Scientist: How does a binder grip a patch made mostly of strands, where charged side chains sit among small and greasy ones? The target is major sperm protein from Rhabditida, and the binder is a nanobody, numbered sequentially rather than by an antibody scheme.

Target: MANEKPIAKTAIKDMANRPDEPPFQLKLEPDSKIVFVGAKLDKGTTIVDIKITNTSPDRQTFKIKCTSNEIFRVRPPLGYIEAGEVAVIKVSFTAKSVPESYKHFFAMYHSKSIETKPPRQVWSAAFKAEGVKRLWCCFKKETGESFTAADGKVIAALEKKEEAKK

Starting nanobody: QVQLVESGGGLVQAGGSLRLSCGASGTTVSEINMGWYRQASGKQRELVASIIDETLIIYADSVKGRFTISRDNAKNTVYLQMNSLKPEDTAVYYCKAYNYYGVIKLSYWGQGTQVTVSS

Colleague: It has to cover the nonpolar surface while finding partners for the polar groups it buries. The nanobody starts out along target residues A83 to V88, with its CDR2 reaching toward the target's K27, K51 and T53. All structures and binding effects here are computed, not measured, and may be mistaken.

Scientist: What does the first trial, L56F in the nanobody's CDR2, do?

Colleague: It is predicted to diminish binding sharply. L56 rests against the target's K27 and T53, and with phenylalanine there is no reliable bound structure. A rigid ring may be hard to fit in these surroundings.

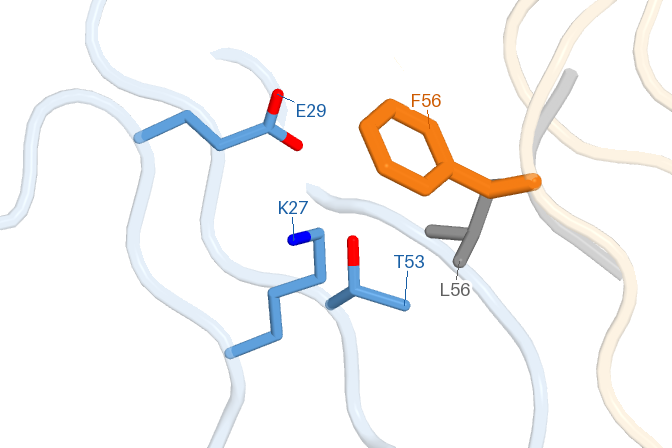
L56F, overlaid on the earlier design's pose near target K27, E29 and T53, with the old side chain gray, the new one orange and target residues blue. In every panel, a dashed line is a polar contact in that particular model; the text follows the consensus of the predictions, so the two can differ.

Scientist: And L56Y?

Colleague: Predicted binding again falls steeply. Leucine's fit against target K27 and T53 gives way to an uncertain placement. Adding a hydroxyl offers no rescue, which points to the ring's shape as the shared difficulty in this version of the loop.

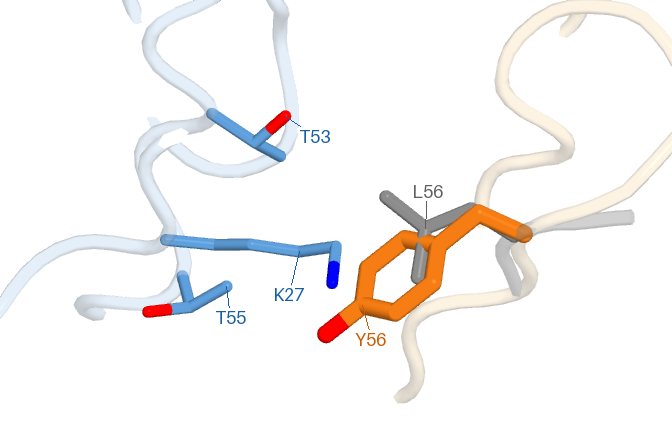
L56Y, overlaid on the earlier design's pose near target K27, T53 and T55.

Scientist: What about S50L, earlier in CDR2?

Colleague: That is expected to diminish binding greatly. The serine sits against target G84 and hydrogen-bonds to its backbone, while the leucine variant has no dependable pose. Glycine lets a partner come very close, so leucine probably crowds the spot as well as removing the hydroxyl.

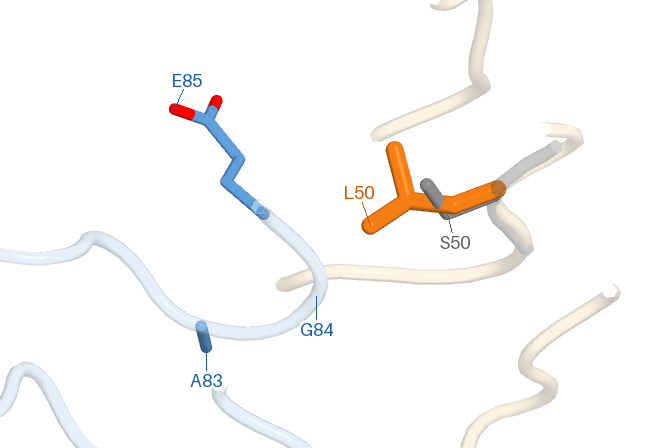
S50L, overlaid on the earlier design's pose near target A83, G84 and E85.

Scientist: How does Y98Q in CDR3 fare?

Colleague: It is predicted to diminish binding. Y98 lies across target E85 and V86 and hydrogen-bonds to the V86 backbone. Glutamine can form hydrogen bonds but lacks the broad, flat face, which may be why its complex is uncertain.

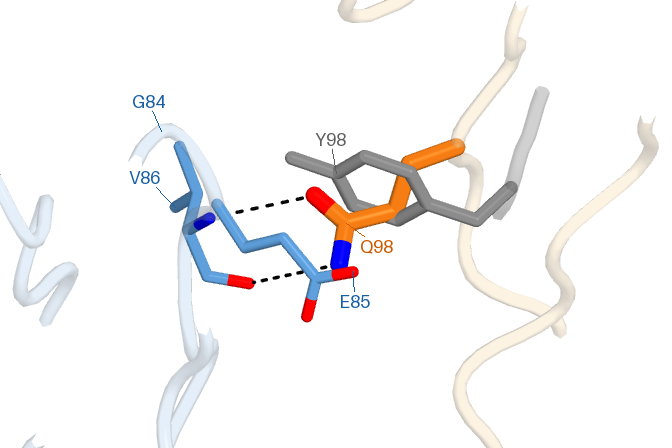
Y98Q beside target G84, E85 and V86.

Scientist: Back in CDR2, what happens with D53M?

Colleague: A large loss of binding is predicted. The nanobody's D53 forms a salt bridge with target K51, which methionine cannot do, and no convincing pose emerges. The cause could be the missing charge or the longer, greasy side chain.

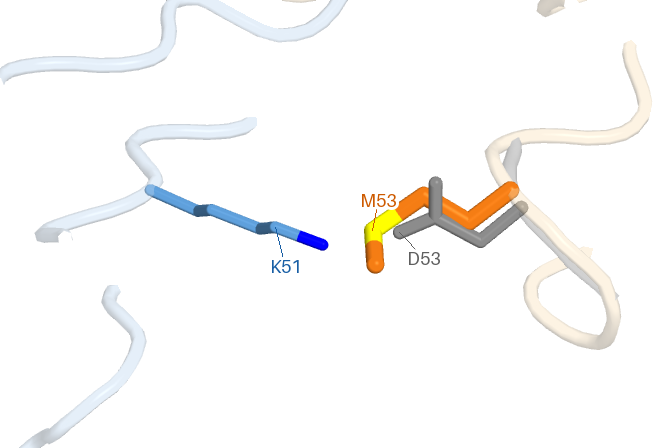
D53M, overlaid on the earlier design's pose near target K51.

Scientist: And Y98K?

Colleague: It should diminish binding severely, according to the prediction. Lysine might in principle pair with target E85, but no trustworthy arrangement replaces tyrosine's contacts with E85 and V86. The nanobody's K96 and K105 already pair with that glutamate, so another positive charge may have little to offer.

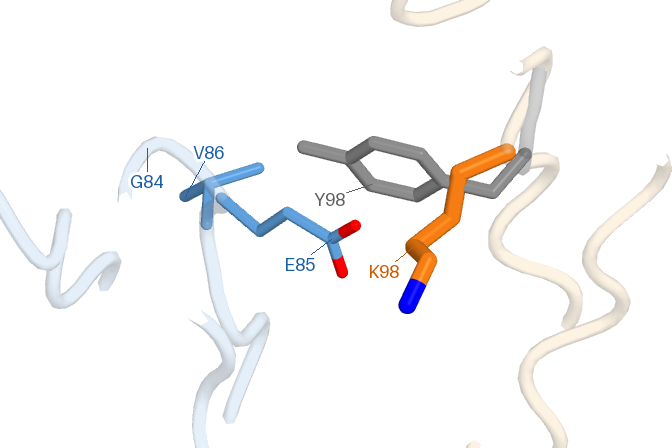
Y98K, overlaid on the earlier design's pose near target G84, E85 and V86.

Scientist: What about the next CDR3 position, with N99R?

Colleague: This mutation is predicted to boost binding, and the variant becomes the current lead. Neither asparagine nor arginine keeps a lasting contact with the target, so the contacts don't explain it. An indirect effect on the loop is possible.

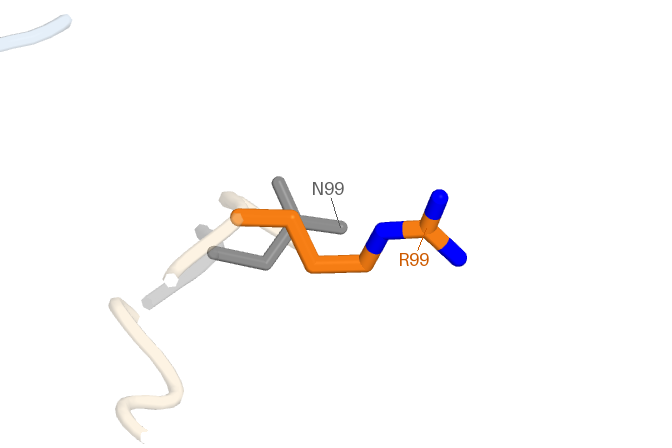
N99R, with no target residue close enough to be drawn.

Scientist: With R99 in place, what does V103I in CDR3 do?

Colleague: Predicted binding is essentially unchanged, so valine stays. It leans on target R75 and K90, whose long stems offer nonpolar surface. Isoleucine keeps both and also reaches P76, but the extra touch brings no evident benefit.

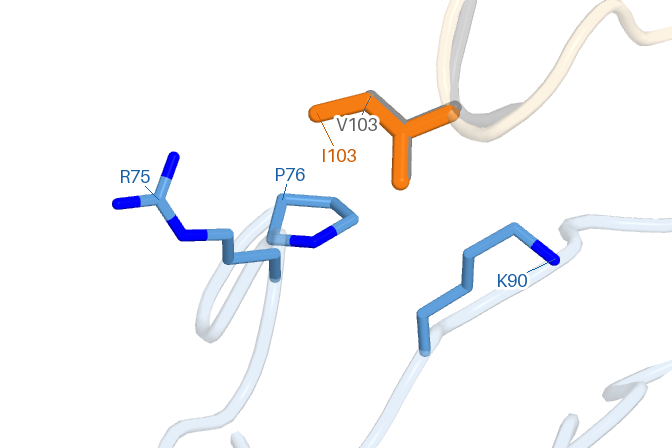
V103I beside target R75, P76 and K90.

Scientist: And S50P in the current lead?

Colleague: Proline is predicted to diminish binding drastically. Serine's close fit and hydrogen bond at target G84 give way to an unresolved pose. Proline restricts the backbone and, like leucine, has no hydroxyl, so both results suggest a need for a small polar side chain.

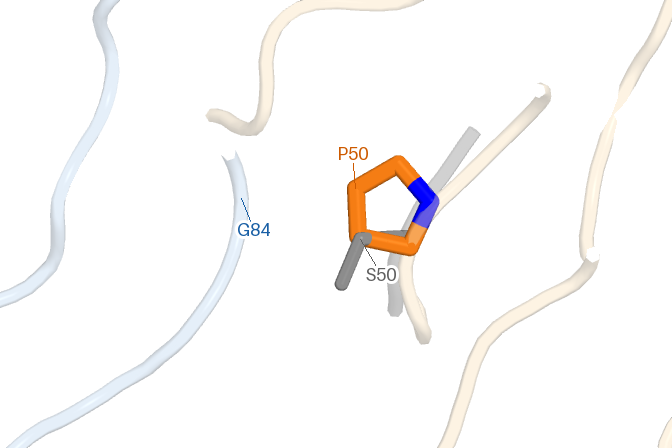
S50P beside target G84.

Scientist: What if D53G and L56F come together in CDR2?

Colleague: The pair is predicted to boost binding, and it joins R99 in the current lead. G53 gives up the salt bridge to target K51 and makes no stable contact, while F56 keeps leucine's contacts with target K27 and T53 and adds T55.

The bridge is therefore dispensable here, and methionine's trouble may have been its bulk. Glycine might let the loop adjust around the ring. But D53G is untested alone, and the earlier L56F variant also lacked R99, so neither mutation can take the credit.

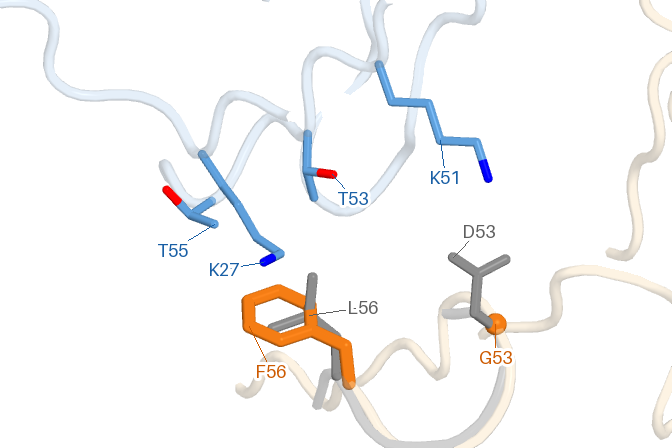
D53G and L56F beside target K27, K51, T53 and T55.

Scientist: Does V103I behave differently in this background?

Colleague: Once more, the predicted effect on binding is neutral. Isoleucine adds target P76 to valine's contacts with R75 and K90, as before. Either branched side chain seems adequate, and the current lead keeps valine.

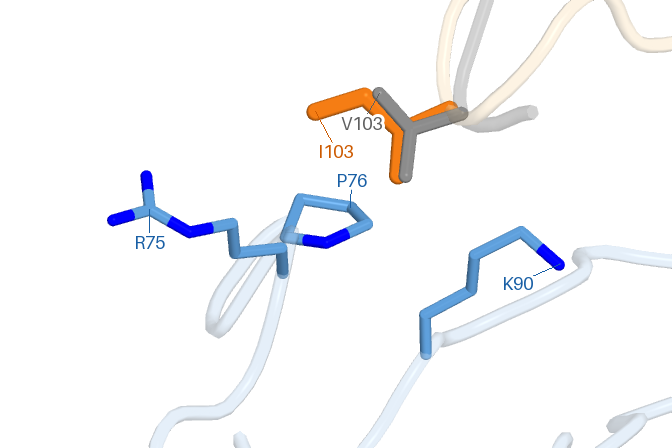
V103I beside target R75, P76 and K90.

Scientist: What about its neighbor, with G102P?

Colleague: A steep drop in binding is predicted. G102 only grazes target K90, yet the proline variant cannot be placed with any assurance. Glycine can adopt backbone angles closed to proline, so the problem may lie in the shape of CDR3.

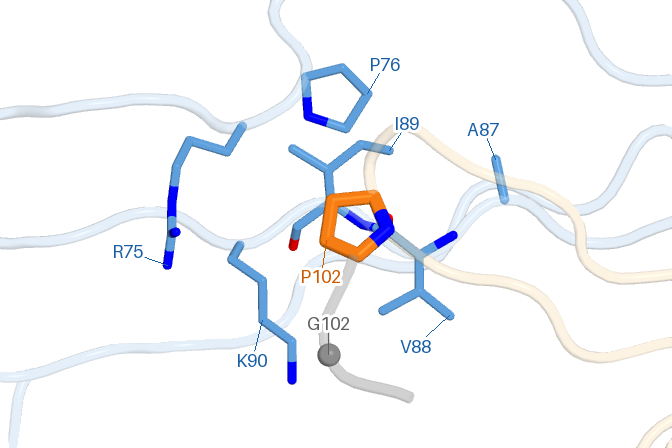
G102P, overlaid on the earlier design's pose near target R75, P76, A87, V88, I89 and K90.

Scientist: How does Y98D turn out?

Colleague: It is expected to diminish binding heavily. Tyrosine's cover over target E85 and V86 is gone, with no credible pose in its place. Aspartate could repel E85, but since neutral and positive replacements also fare poorly, losing the tyrosine is the likelier common cause.

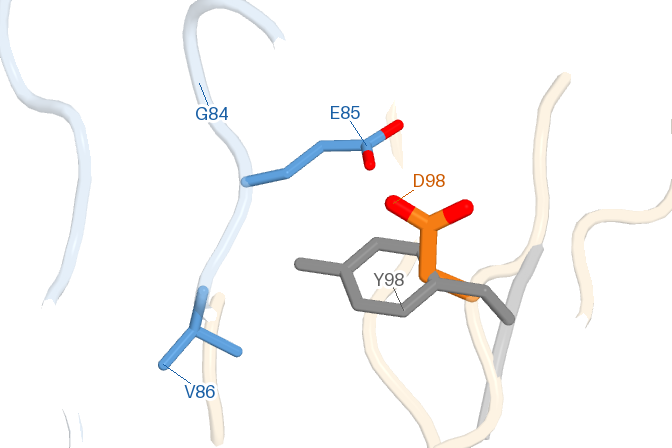
Y98D, overlaid on the earlier design's pose near target G84, E85 and V86.

Scientist: And I52V with F56I, both in CDR2?

Colleague: Together they leave predicted binding about level, and neither is carried forward. I52 touches target E85 and V86, whereas V52 touches T53 and V86. I56 retains only K27 of the ring's three partners, and the nanobody's Y100 gains contact with V86. These shifts may offset one another, and they suggest that a ring at 56 is optional.

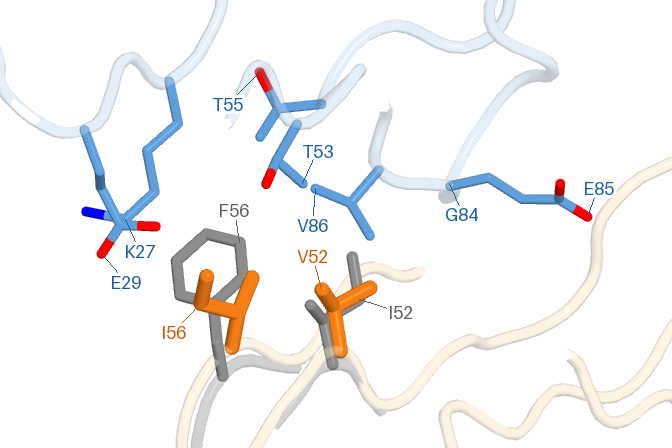
I52V and F56I beside target K27, E29, T53, T55, G84, E85 and V86.

Scientist: Moving to CDR1, what does N33S do?

Colleague: It is predicted to diminish binding markedly. N33 just brushes target V86, serine has no persistent contact, and the nanobody's I52 loses its hold on E85. Asparagine may support neighboring side chains, though these small changes hardly account for so large an effect.

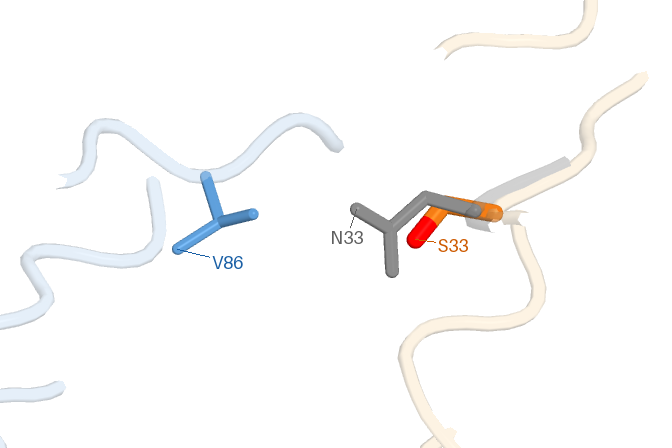
N33S beside target V86.

Scientist: What about Y98F together with V103S?

Colleague: The prediction is that they diminish binding greatly. No firm pose remains to preserve Y98's contacts with target E85 and V86, or V103's with R75 and K90. Phenylalanine keeps the ring but drops the hydroxyl, while serine offers less nonpolar surface. Either or both could be responsible.

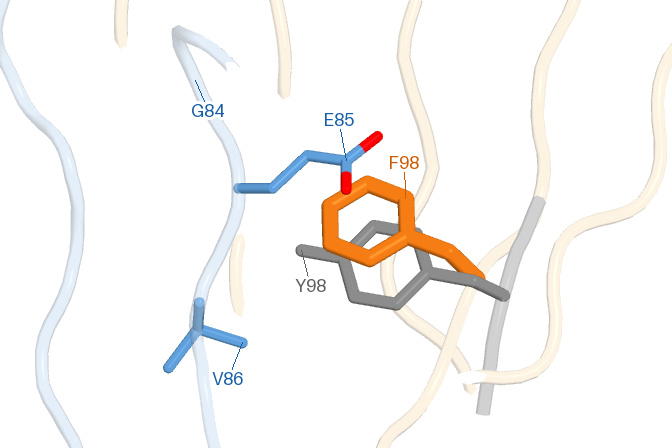
Y98F, overlaid on the earlier design's pose near target G84, E85 and V86.

Scientist: And I32L in CDR1?

Colleague: That is predicted to boost binding, so it enters the current lead. Neither side chain engages the target consistently, leaving the gain unexplained by contacts. Moving the branch point might alter how CDR1 settles.

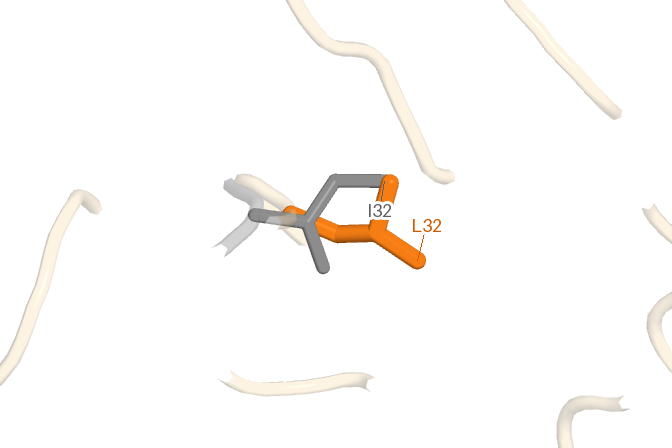
I32L, with no target residue close enough to be drawn.

Scientist: Which design comes out best overall?

Colleague: That one, carrying I32L, D53G, L56F and N99R. It is predicted to bind far better than the starting nanobody, with moderate confidence in the modelled interface.

Final nanobody: QVQLVESGGGLVQAGGSLRLSCGASGTTVSELNMGWYRQASGKQRELVASIIGETFIIYADSVKGRFTISRDNAKNTVYLQMNSLKPEDTAVYYCKAYRYYGVIKLSYWGQGTQVTVSS

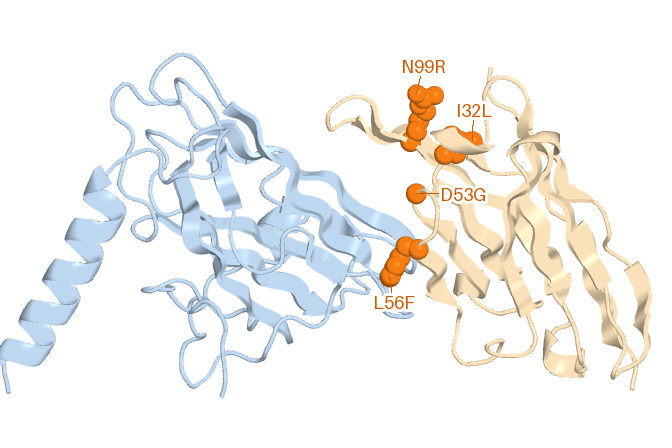
The final complex, with the target pale blue, the nanobody pale orange and the side chains that differ from the start as orange spheres.

Scientist: So what does this target want from a binder?

Colleague: The predictions favor hydrogen bonds to its exposed backbone, surrounded by close packing. The nanobody's Y37 bonds to target A83, S50 to G84, and Y98 and Y100 to V86, while K96 and K105 supply positive charge for E85. Among these, only 50 and 98 are tested, and they favor small, polar serine and tyrosine respectively.

Around that core, the nanobody's L47, I52 and I58 provide nonpolar cover. Valine or isoleucine at 103 suits the target's R75 and K90, and F56 suits its K27, T53 and T55 in the design with G53 and R99. L32 and R99 are favored despite making no lasting contact.

The predictions argue against leucine or proline at 50, glutamine or charged residues at 98, methionine at 53, proline at 102, serine at 33, and a ring at 56 in the otherwise unchanged starting nanobody.